User: What is the target, and where does the binder sit?

Reply: It is a bacterial ribosomal RNA methyltransferase FtsJ domain-containing protein, possibly just one domain of it. The site spans exposed strands and neighbouring loops and helices, which the 79-residue minibinder meets mainly with its first helix and three strands. Every structure here, and every gain, loss or lack of change in binding, is a computational estimate rather than a measurement.

User: The target sequence is: MDRTNVRYVEQLPEELDLATIDTSFISLKLTLPAARRWLRPGGHIVSLVKPQFEAGREQVGKGGVVRDPAVHRAVLLELLAWGEAQGLGPQGLIRSPITGPAGNVEFLAHWRPGAETEIDGPRLVEICLES

The starting binder is: MEEERELRLGRFLERLRLMLRIAGDDDDDEELEKVLEELFKKYGDPAIIILRRRDGRFYVVVIYEEDGKIYRRVYRLER

Predicted complex (target, then binder):
Amino acid sequence: MDRTNVRYVEQLPEELDLATIDTSFISLKLTLPAARRWLRPGGHIVSLVKPQFEAGREQVGKGGVVRDPAVHRAVLLELLAWGEAQGLGPQGLIRSPITGPAGNVEFLAHWRPGAETEIDGPRLVEICLES
Amino acid sequence: MEEERELRLGRFLERLRLMLRIAGDDDDDEELEKVLEELFKKYGDPAIIILRRRDGRFYVVVIYEEDGKIYRRVYRLER
């Protein structure tokens, strides 16, 4: 019962300056706007992109693994374009050096809500897929 | 079975450490990791949002599914 290290709270304070998002069954299109609302202006978000949770159901292969680079490309391009349109300020994208348990390729995106987009999204996506 | 769970926990922590480092927070925080271990154990690899204030205080948002519904809990790291 060493549960005294944490306390349940009903509300987050304002002025948070960093969010890291490790999705599982939830699309980043739901979690990124939530995180944005909690951050102060100039805050940062780092999010894990799991293609199997961002792609359409018919694009996910057997065992819940997305292996097709064309699906990876589509997920990443669509996410970055969506995030830019939402004002999330895409700042970076890399392929994660850590794979999921089933061998899923994962990616990490960096956002600064309210900031100018600092990346060439299509170029970074191609770099990520060249591994 | 217990070995597989330890491997999944290790990857969970590794991913979170990496994300914090990318965000410029490269302190190894043993108390945060203990909390994350307990949350992994309680919720079984939930969706996690780690939030930080400028003063270094952490909050952890856990998002999980139960009976087809999505729930959210917010925890403050006491230290």
């Amino acid at each position: 019962m060493d549960r005294t290290n944490v306390r349940y709270v009903e509300q987050l304070p304002e002025e948070l300056d960093l969010a890291t998002i490790d999705t599982s069954f939830i699309s980043l299109k739901l979690t990124l706007p939530a995180a944005r609302r909690w951050l102060r202006p100039g805050g940062h978000i780092v999010s894990l992109v799991k293609p199997q949770f961002e792609a359409g159901r018919e694009q996910v292969g057997k065992g819940g693994v997305v292996r097709d680079p064309a699906v990876h490309r589509a997920v990443l391009l669509e996410l970055l374009a969506w995030g830019e349109a939402q004002g999330l300020g895409p700042q970076g994208l890399i392929r994660s050096p850590i794979t999921g348990p089933a061998g899923n390729v994962e990616f990490l995106a960096h956002w600064r809500p309210g900031a100018e987009t600092e990346i060439d999204g299509p170029r970074l996506v191609e770099i990520c897929l060249e591994s | 079975m217990e070995e597989e769970r330890e491997l999944r926990l290790g990857r969970f922590l590794e991913r979170l450490r990496l994300m914090l480092r990318i965000a410029g927070d490269d302190d190894d925080d043993e108390e945060l990791e203990k909390v994350l271990e307990e949350l992994f154990k309680k919720y079984g690899d939930p969706a996690i949002i780690i939030l930080r204030r400028r003063d270094g205080r952490f909050y952890v948002v856990v998002i999980y599914e139960e009976d087809g519904k999505i729930y959210r809990r917010v925890y403050r790291l006491e230290r």

What happens with phenylalanine in place of the binder's Ile48 and valine in place of Ile50?

Reply: These first-strand residues form backbone hydrogen bonds with target Asp22 and Thr20, respectively. Predicted binding is stronger, making this variant the current lead. Both bonds persist, and binder Met19 gains contact with target Ser47, but the contacts don't reveal which substitution helps.

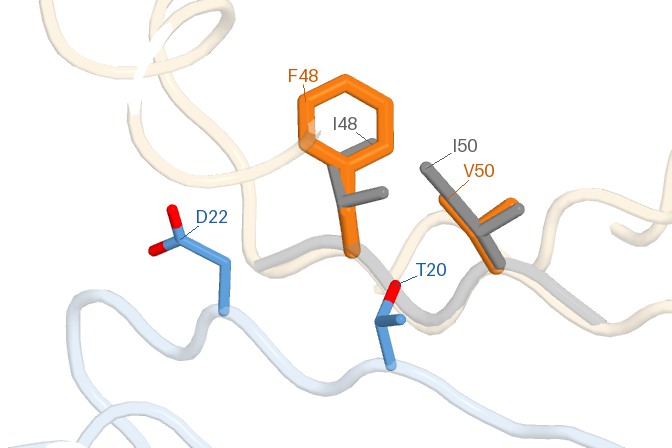
Phe48 and Val50 near target Thr20 and Asp22, with old side chains gray, new ones orange and target residues blue. The close-ups each come from a single predicted structure, whose polar contacts are dashed; the discussion ignores those that don't recur across predictions.

User: Building on that, what about lysine in place of Arg54 and isoleucine in place of Val74?

Reply: Loop residue Arg54 lies against the similarly charged target Arg40; Val74, in the third strand, pairs with target Val9 and touches Leu12. Predicted affinity is essentially unchanged, so neither is kept. Lys54 leaves that arginine and Ile74 adds target Gln11, apparently to little effect.

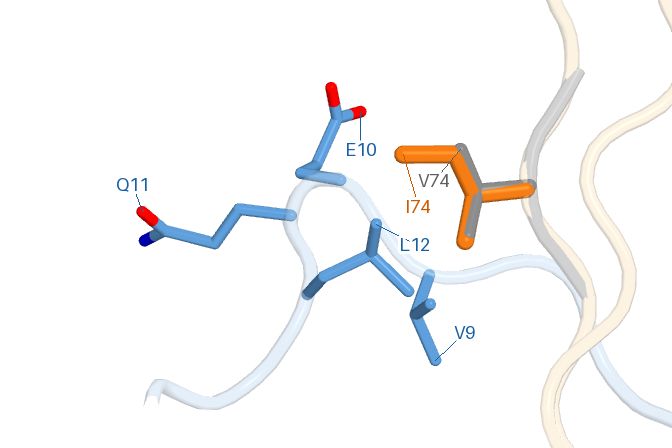
Isoleucine replacing Val74, beside target Val9 through Leu12.

User: And isoleucine in place of Val50, lysine in place of Arg54 and phenylalanine in place of Tyr75?

Reply: Val50 pairs with target Thr20, Arg54 adjoins target Arg40, and Tyr75 rests against target Val6 and Tyr8. The modelled interaction holds steady, and the lead stands. Phe75 keeps the same partners, suggesting the hydroxyl is dispensable.

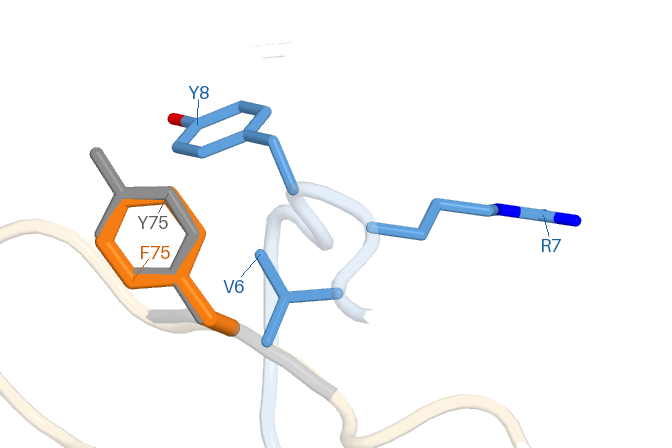
Phenylalanine replacing Tyr75, beside target Val6, Arg7 and Tyr8.

User: How about valine in place of Met19, phenylalanine in place of Val50 and threonine in place of Val61?

Reply: From the first helix, Met19 reaches target Thr20, Ile21, Val46, Ser47 and Leu108. Val50 pairs with target Thr20, and Val61 touches target Trp38. Predicted affinity decreases sharply. The binder shifts: Val19 retains only target Thr20 and Val46, Phe50 loses the backbone bond, and Thr61 finds no stable partner. Any of these could contribute.

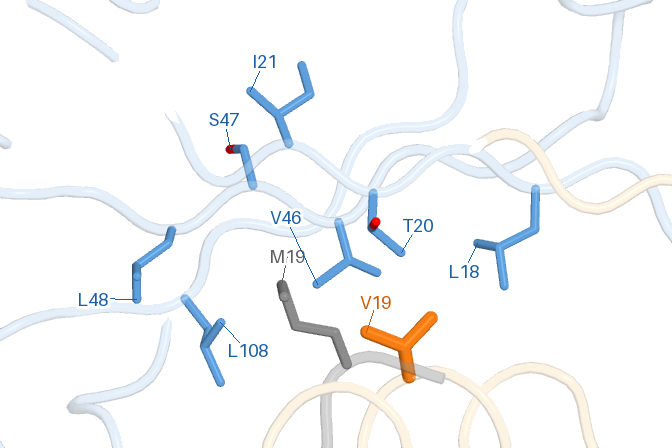
Valine replacing Met19, near target Thr20, Ile21, Val46 and Leu108.

User: What if valine in place of Met19 comes with just lysine in place of Arg54?

Reply: Met19 again starts against the target's strands, and Arg54 by target Arg40. Predicted binding is weaker. Val19 loses target Ile21, Ser47 and Leu108, while binder Ile22 loses target Val46 and Leu108. Since Lys54 appeared in neutral variants, the short valine is the likelier cause.

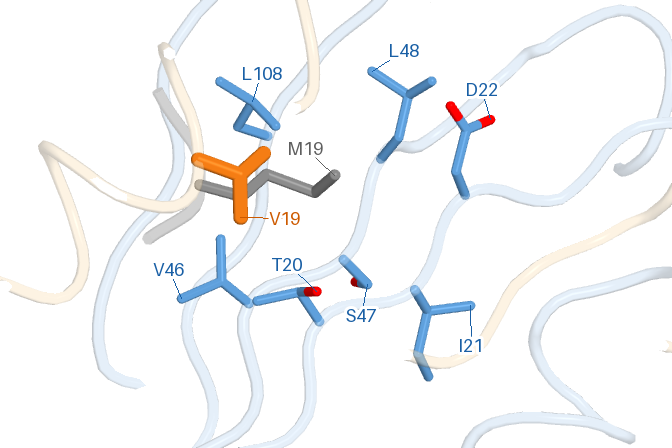
Valine replacing Met19, with target Thr20, Val46, Ser47 and Leu108.

User: What about serine in place of Arg15, leucine in place of Met19 and phenylalanine in place of Leu77?

Reply: Arg15 forms salt bridges with target Asp22 and Glu106 and touches Leu48 and Ile98. Met19 lies one helical turn along, over target Val46 and Leu108; Leu77 meets target Val6. The modelled interaction gets weaker. Phe77 adds target Asn5, but Ser15 loses the bridges and Leu19 keeps only target Thr20, so the helix probably fits less well.

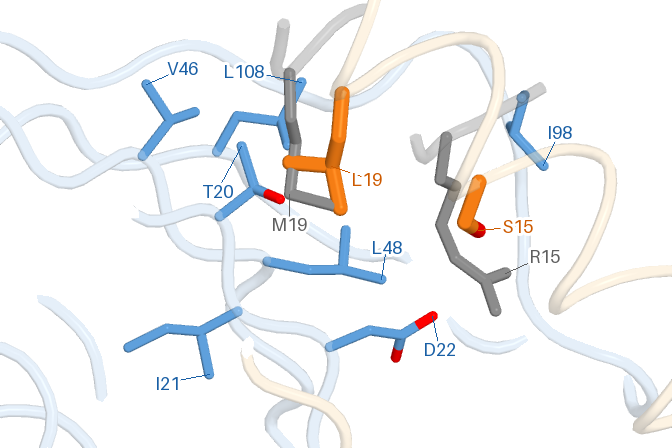
Leu19 and Ser15 replacing methionine and arginine, near target Thr20, Asp22, Val46 and Ile98.

User: Suppose we take leucine in place of Ile49, tyrosine in place of Arg73 and isoleucine in place of Val74?

Reply: Ile49 touches target Ile21 and Trp38, Arg73 target Tyr8, and Val74 target Val9 and Leu12. Predicted affinity stays about level, leaving the lead as it is. Leu49 loses the tryptophan, but Tyr73 and Ile74 keep their partners, and the preserved strand pairing may matter more.

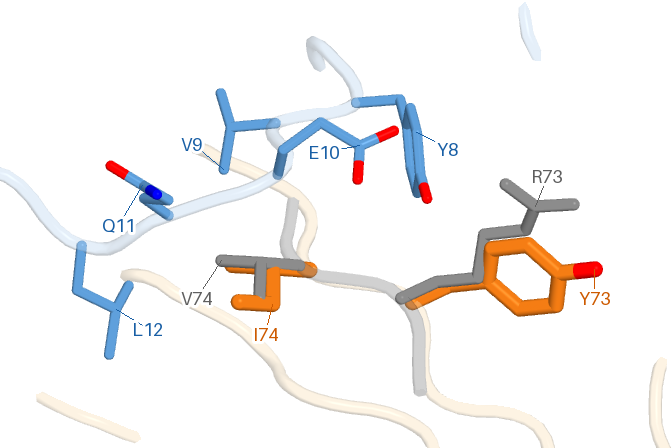
Ile74 and Tyr73 replacing valine and arginine, beside target Tyr8 through Leu12.

User: And glutamine in place of Arg11, methionine in place of Arg52 and histidine in place of Arg72?

Reply: Arg11 hydrogen-bonds to the backbone of target Thr99, and Arg72 grazes target Trp38. Arg52 pairs with target Asp17 and Leu18, also forming a salt bridge to that aspartate. Predicted binding is much the same, and nothing carries forward. Gln11 and His72 make little contact, while Met52 keeps the backbone bonds, suggesting the bridge is expendable.

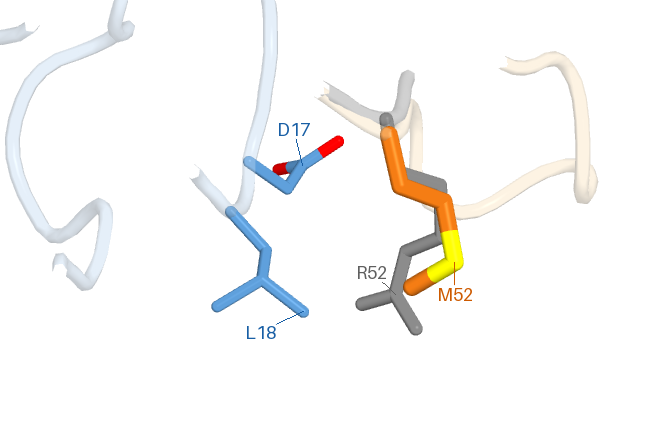
Methionine replacing Arg52, beside target Asp17 and Leu18.

User: What does methionine in place of Lys34 do, together with tyrosine in place of Arg53?

Reply: Lys34, in the second helix, has no consistent partner; Arg53 touches target Leu16. Predicted affinity is lower. Yet Met34 reaches target Arg3, and Tyr53 adds target Pro13 and Glu15. Binder Glu38 now approaches target Asp2, a possible repulsion, but the contacts offer no clear explanation.

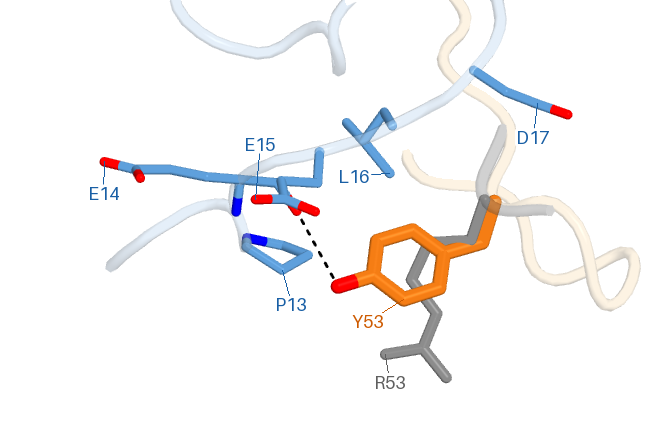
Tyrosine replacing Arg53, beside target Pro13 through Asp17.

User: How about lysine in place of each of Leu51, Arg52 and Arg54?

Reply: Leu51 nestles among target Leu12, Leu16, Ala19 and Trp38. Arg52 bridges to target Asp17, and Arg54 neighbours target Arg40. Here predicted affinity decreases. Lys51 loses the tryptophan and brings charge into a hydrophobic patch, the probable cost, since positions 52 and 54 have tolerated changes.

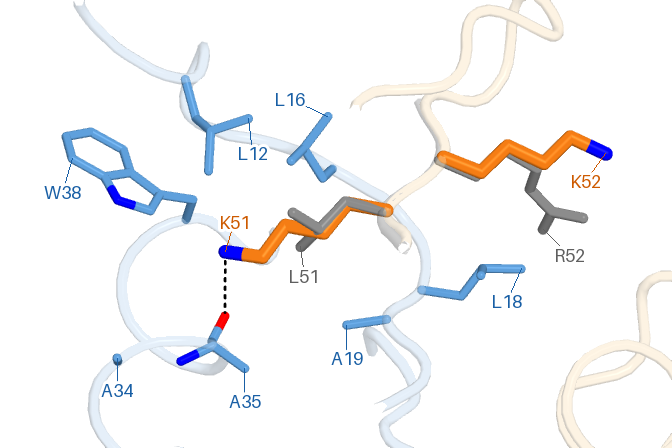
Lysines replacing Leu51 and Arg52, near target Leu12, Leu16, Leu18, Ala19 and Trp38.

User: What about serine in place of Arg15, isoleucine in place of Met19 and phenylalanine in place of Val50?

Reply: Arg15 bridges to target Asp22 and Glu106, Met19 spans target Thr20 to Leu108, and Val50 pairs with target Thr20. The modelled interaction gets much weaker. The bridges vanish, Ile19 misses target Ile21 and Ser47, and binder Ile22 loses its hold on target Val46 and Leu108. Phe50 keeps its backbone bond, though its bulk may compound the helix's losses.

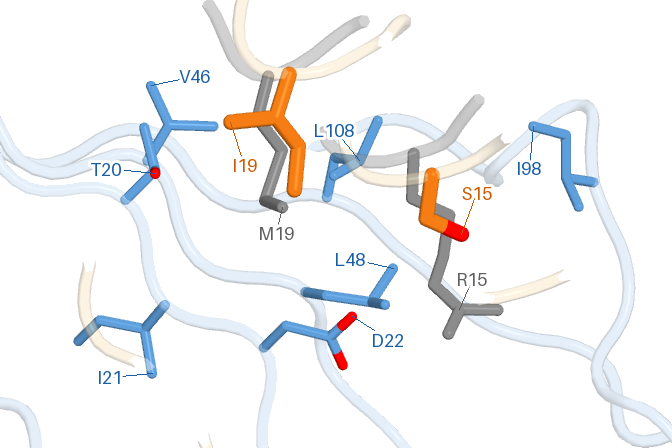
Ile19 and Ser15 replacing methionine and arginine, near target Asp22, Val46, Ile98 and Leu108.

User: And phenylalanine in place of Tyr59 with glutamate in place of Arg73?

Reply: Tyr59, in the second strand, covers target Leu12, Pro13 and Leu16; Arg73 touches target Tyr8. There is no appreciable change in predicted affinity, so the lead remains. Both replacements keep those contacts, suggesting that neither the hydroxyl nor the positive charge is needed.

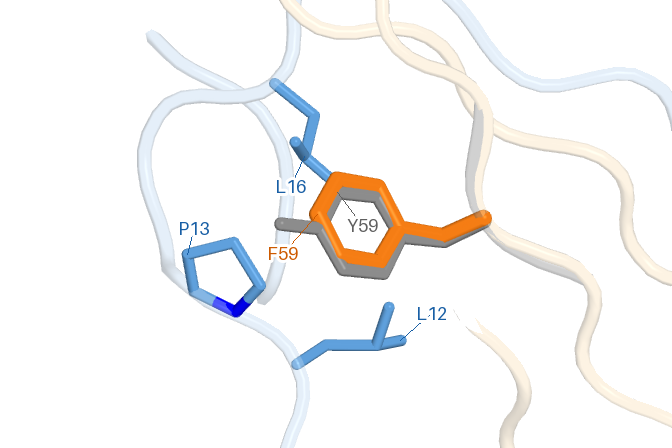
Phenylalanine replacing Tyr59, beside target Leu12, Pro13 and Leu16.

User: What follows from glutamate in place of Asp45, valine in place of Arg52 and tyrosine in place of Arg72?

Reply: Asp45's backbone bonds to target Ser24, Arg52 engages target Asp17 and Leu18, and Arg72 brushes target Trp38. Predicted binding is comparable, and none is retained. Tyr72 has no lasting contact, while Glu45 and Val52 preserve the backbone bonds, which probably count for more than their side chains.

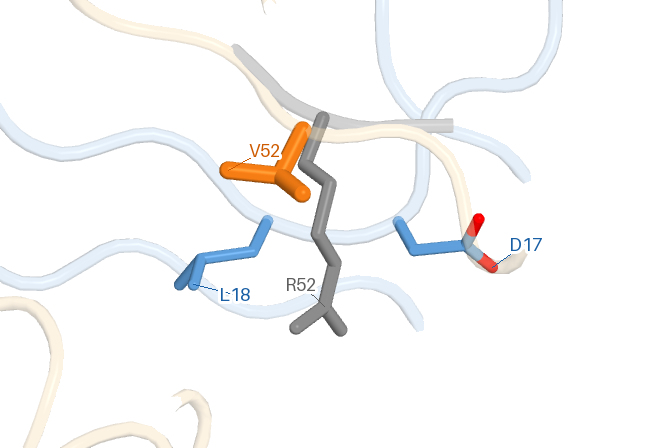
Valine replacing Arg52, beside target Asp17 and Leu18.

User: How about isoleucine in place of both Leu18 and Val50, plus glutamate in place of Arg52?

Reply: Binder Leu18 touches target Pro97 and Leu108, while Val50 and Arg52 pair with target Thr20, Asp17 and Leu18. The modelled interaction is about as strong as before, so the lead stays. Ile18 trades target Leu108 for Ile98. Even Glu52 keeps the pairing beside the acidic target Asp17, so charge seems unimportant there.

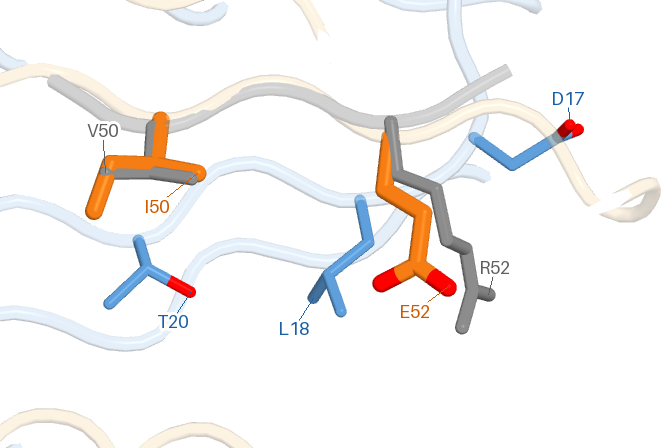
Glu52 and Ile50 replacing arginine and valine, beside target Asp17, Leu18 and Thr20.

User: What about isoleucine in place of Phe48, lysine in place of Glu65 and isoleucine in place of Val74?

Reply: Phe48 pairs with target Asp22, Glu65 touches target Phe25, and Val74 meets target Val9 and Leu12. Predicted affinity increases, and this variant becomes the current lead. Those contacts persist, with Ile74 adding target Gln11. Ile74 also appeared in neutral variants, hinting at the other substitutions, but their unchanged contacts leave the gain unexplained.

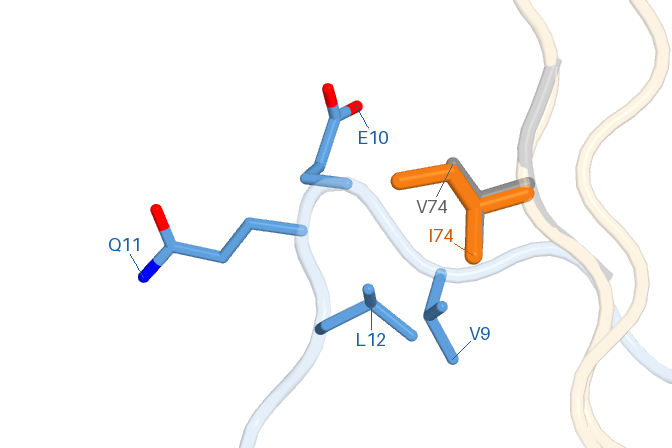
Isoleucine replacing Val74, with target Val9, Glu10, Gln11 and Leu12.

User: From there, what about serine in place of Ala47, leucine in place of Arg72 and valine in place of Leu77?

Reply: Ala47 touches target Thr23, Arg72 skims target Glu10 and Trp38, and Leu77 scarcely meets target Asn5 and Val6. Predicted binding is stronger, and all three enter the current lead. Ser47 adds a hydrogen bond to the backbone of target Ser24, Leu72 settles against target Trp38, and Val77 remains peripheral. The new bond and the hydrophobic contact could each help.

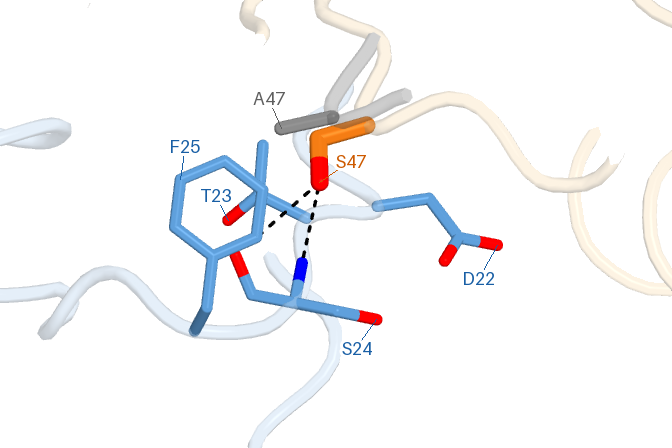
Serine replacing Ala47, beside target Asp22 through Phe25.

User: And phenylalanine in place of both Ile22 and Ser47, with tyrosine in place of Leu72?

Reply: Ile22 contacts target Val46, Leu108 and His110, Ser47 bonds to target Ser24, and Leu72 meets target Trp38. Predicted affinity is far lower. Phe22 adds target Ile94, and Phe47 reaches target Phe25, Ile26 and Thr31, but the serine's bond disappears and Tyr72 loses the tryptophan. Those losses, or crowding by the rings, may outweigh the added contact.

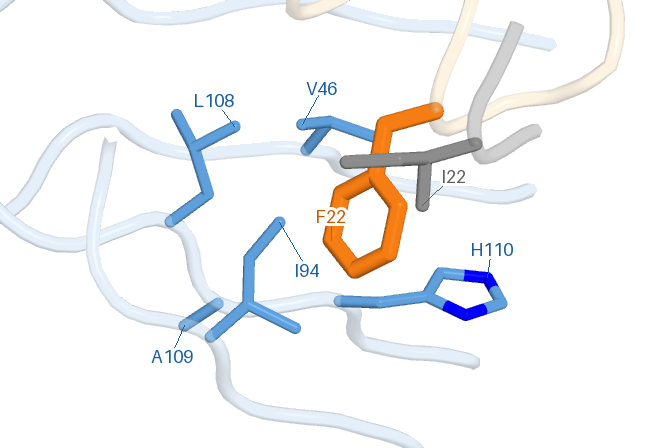
Phenylalanine replacing Ile22, near target Val46, Ile94, Leu108 and His110.

User: What about arginine in place of Val50, methionine in place of Leu51 and valine in place of Ile70?

Reply: Val50 pairs with target Thr20, Leu51 occupies the patch by target Trp38, and Ile70 touches target Ile26. The modelled interaction gets markedly weaker. Arg50 adds a hydrogen bond to target Thr20 and Met51 reaches target Leu39, but Val70 loses target Ile26, and binder Leu16 and Leu20 lose target Thr20. The long arginine may disturb the helix's seating, though nothing isolates it.

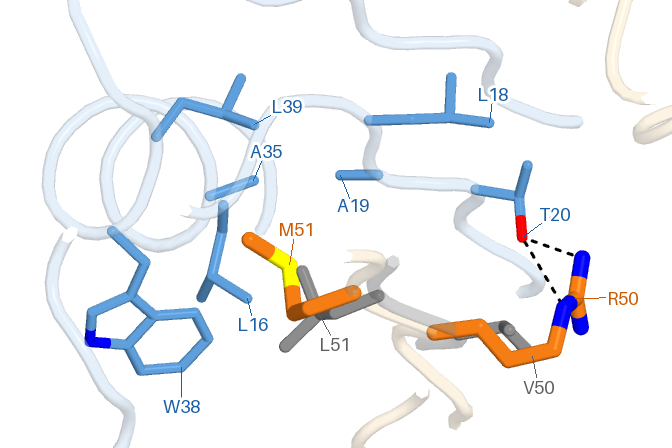
Met51 and Arg50 replacing leucine and valine, near target Leu16, Thr20, Trp38 and Leu39.

User: Which design comes out best overall?

Reply: The lead carrying Ser47, Val50, Lys65, Leu72, Ile74 and Val77, with Ile48 restored. Its predicted binding is far stronger than the starting binder's, and its interface is modelled with confidence.

Its sequence is: MEEERELRLGRFLERLRLMLRIAGDDDDDEELEKVLEELFKKYGDPSIIVLRRRDGRFYVVVIYKEDGKIYLRIYRVER

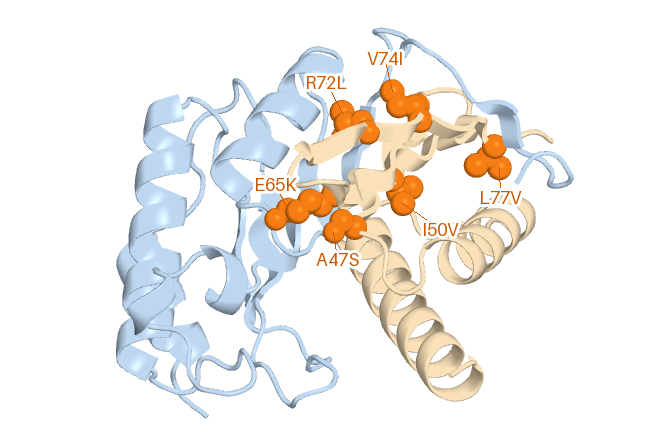
The final complex, with the target pale blue, the binder pale orange and side chains that differ from the start as orange spheres.

User: So what does this target want from a binder?

Reply: The predictions favor backbone pairing along two stretches: binder positions 48, 50 and 52 with target Asp17 to Asp22, and 74, 76 and 78 with target Asn5 to Val9. Position 50 suits compact valine or isoleucine, whereas 52 and 73 accept varied side chains.

On the binder's helix, they favor Arg15 beside target Asp22, with the long, flexible Met19 and aliphatic Ile22 over target Val46 and Leu108. On its strands, they favor Leu51 and an aromatic residue at 59 against target Leu12 and Leu16, leucine at 72 against target Trp38, and a small hydrogen-bond donor at 47.

They argue against branched replacements for Met19, serine at 15, charge at 51, and bulky residues at 22, 47 or 50, although each was tested only alongside other substitutions. Extra contacts alone do not ensure higher predicted affinity.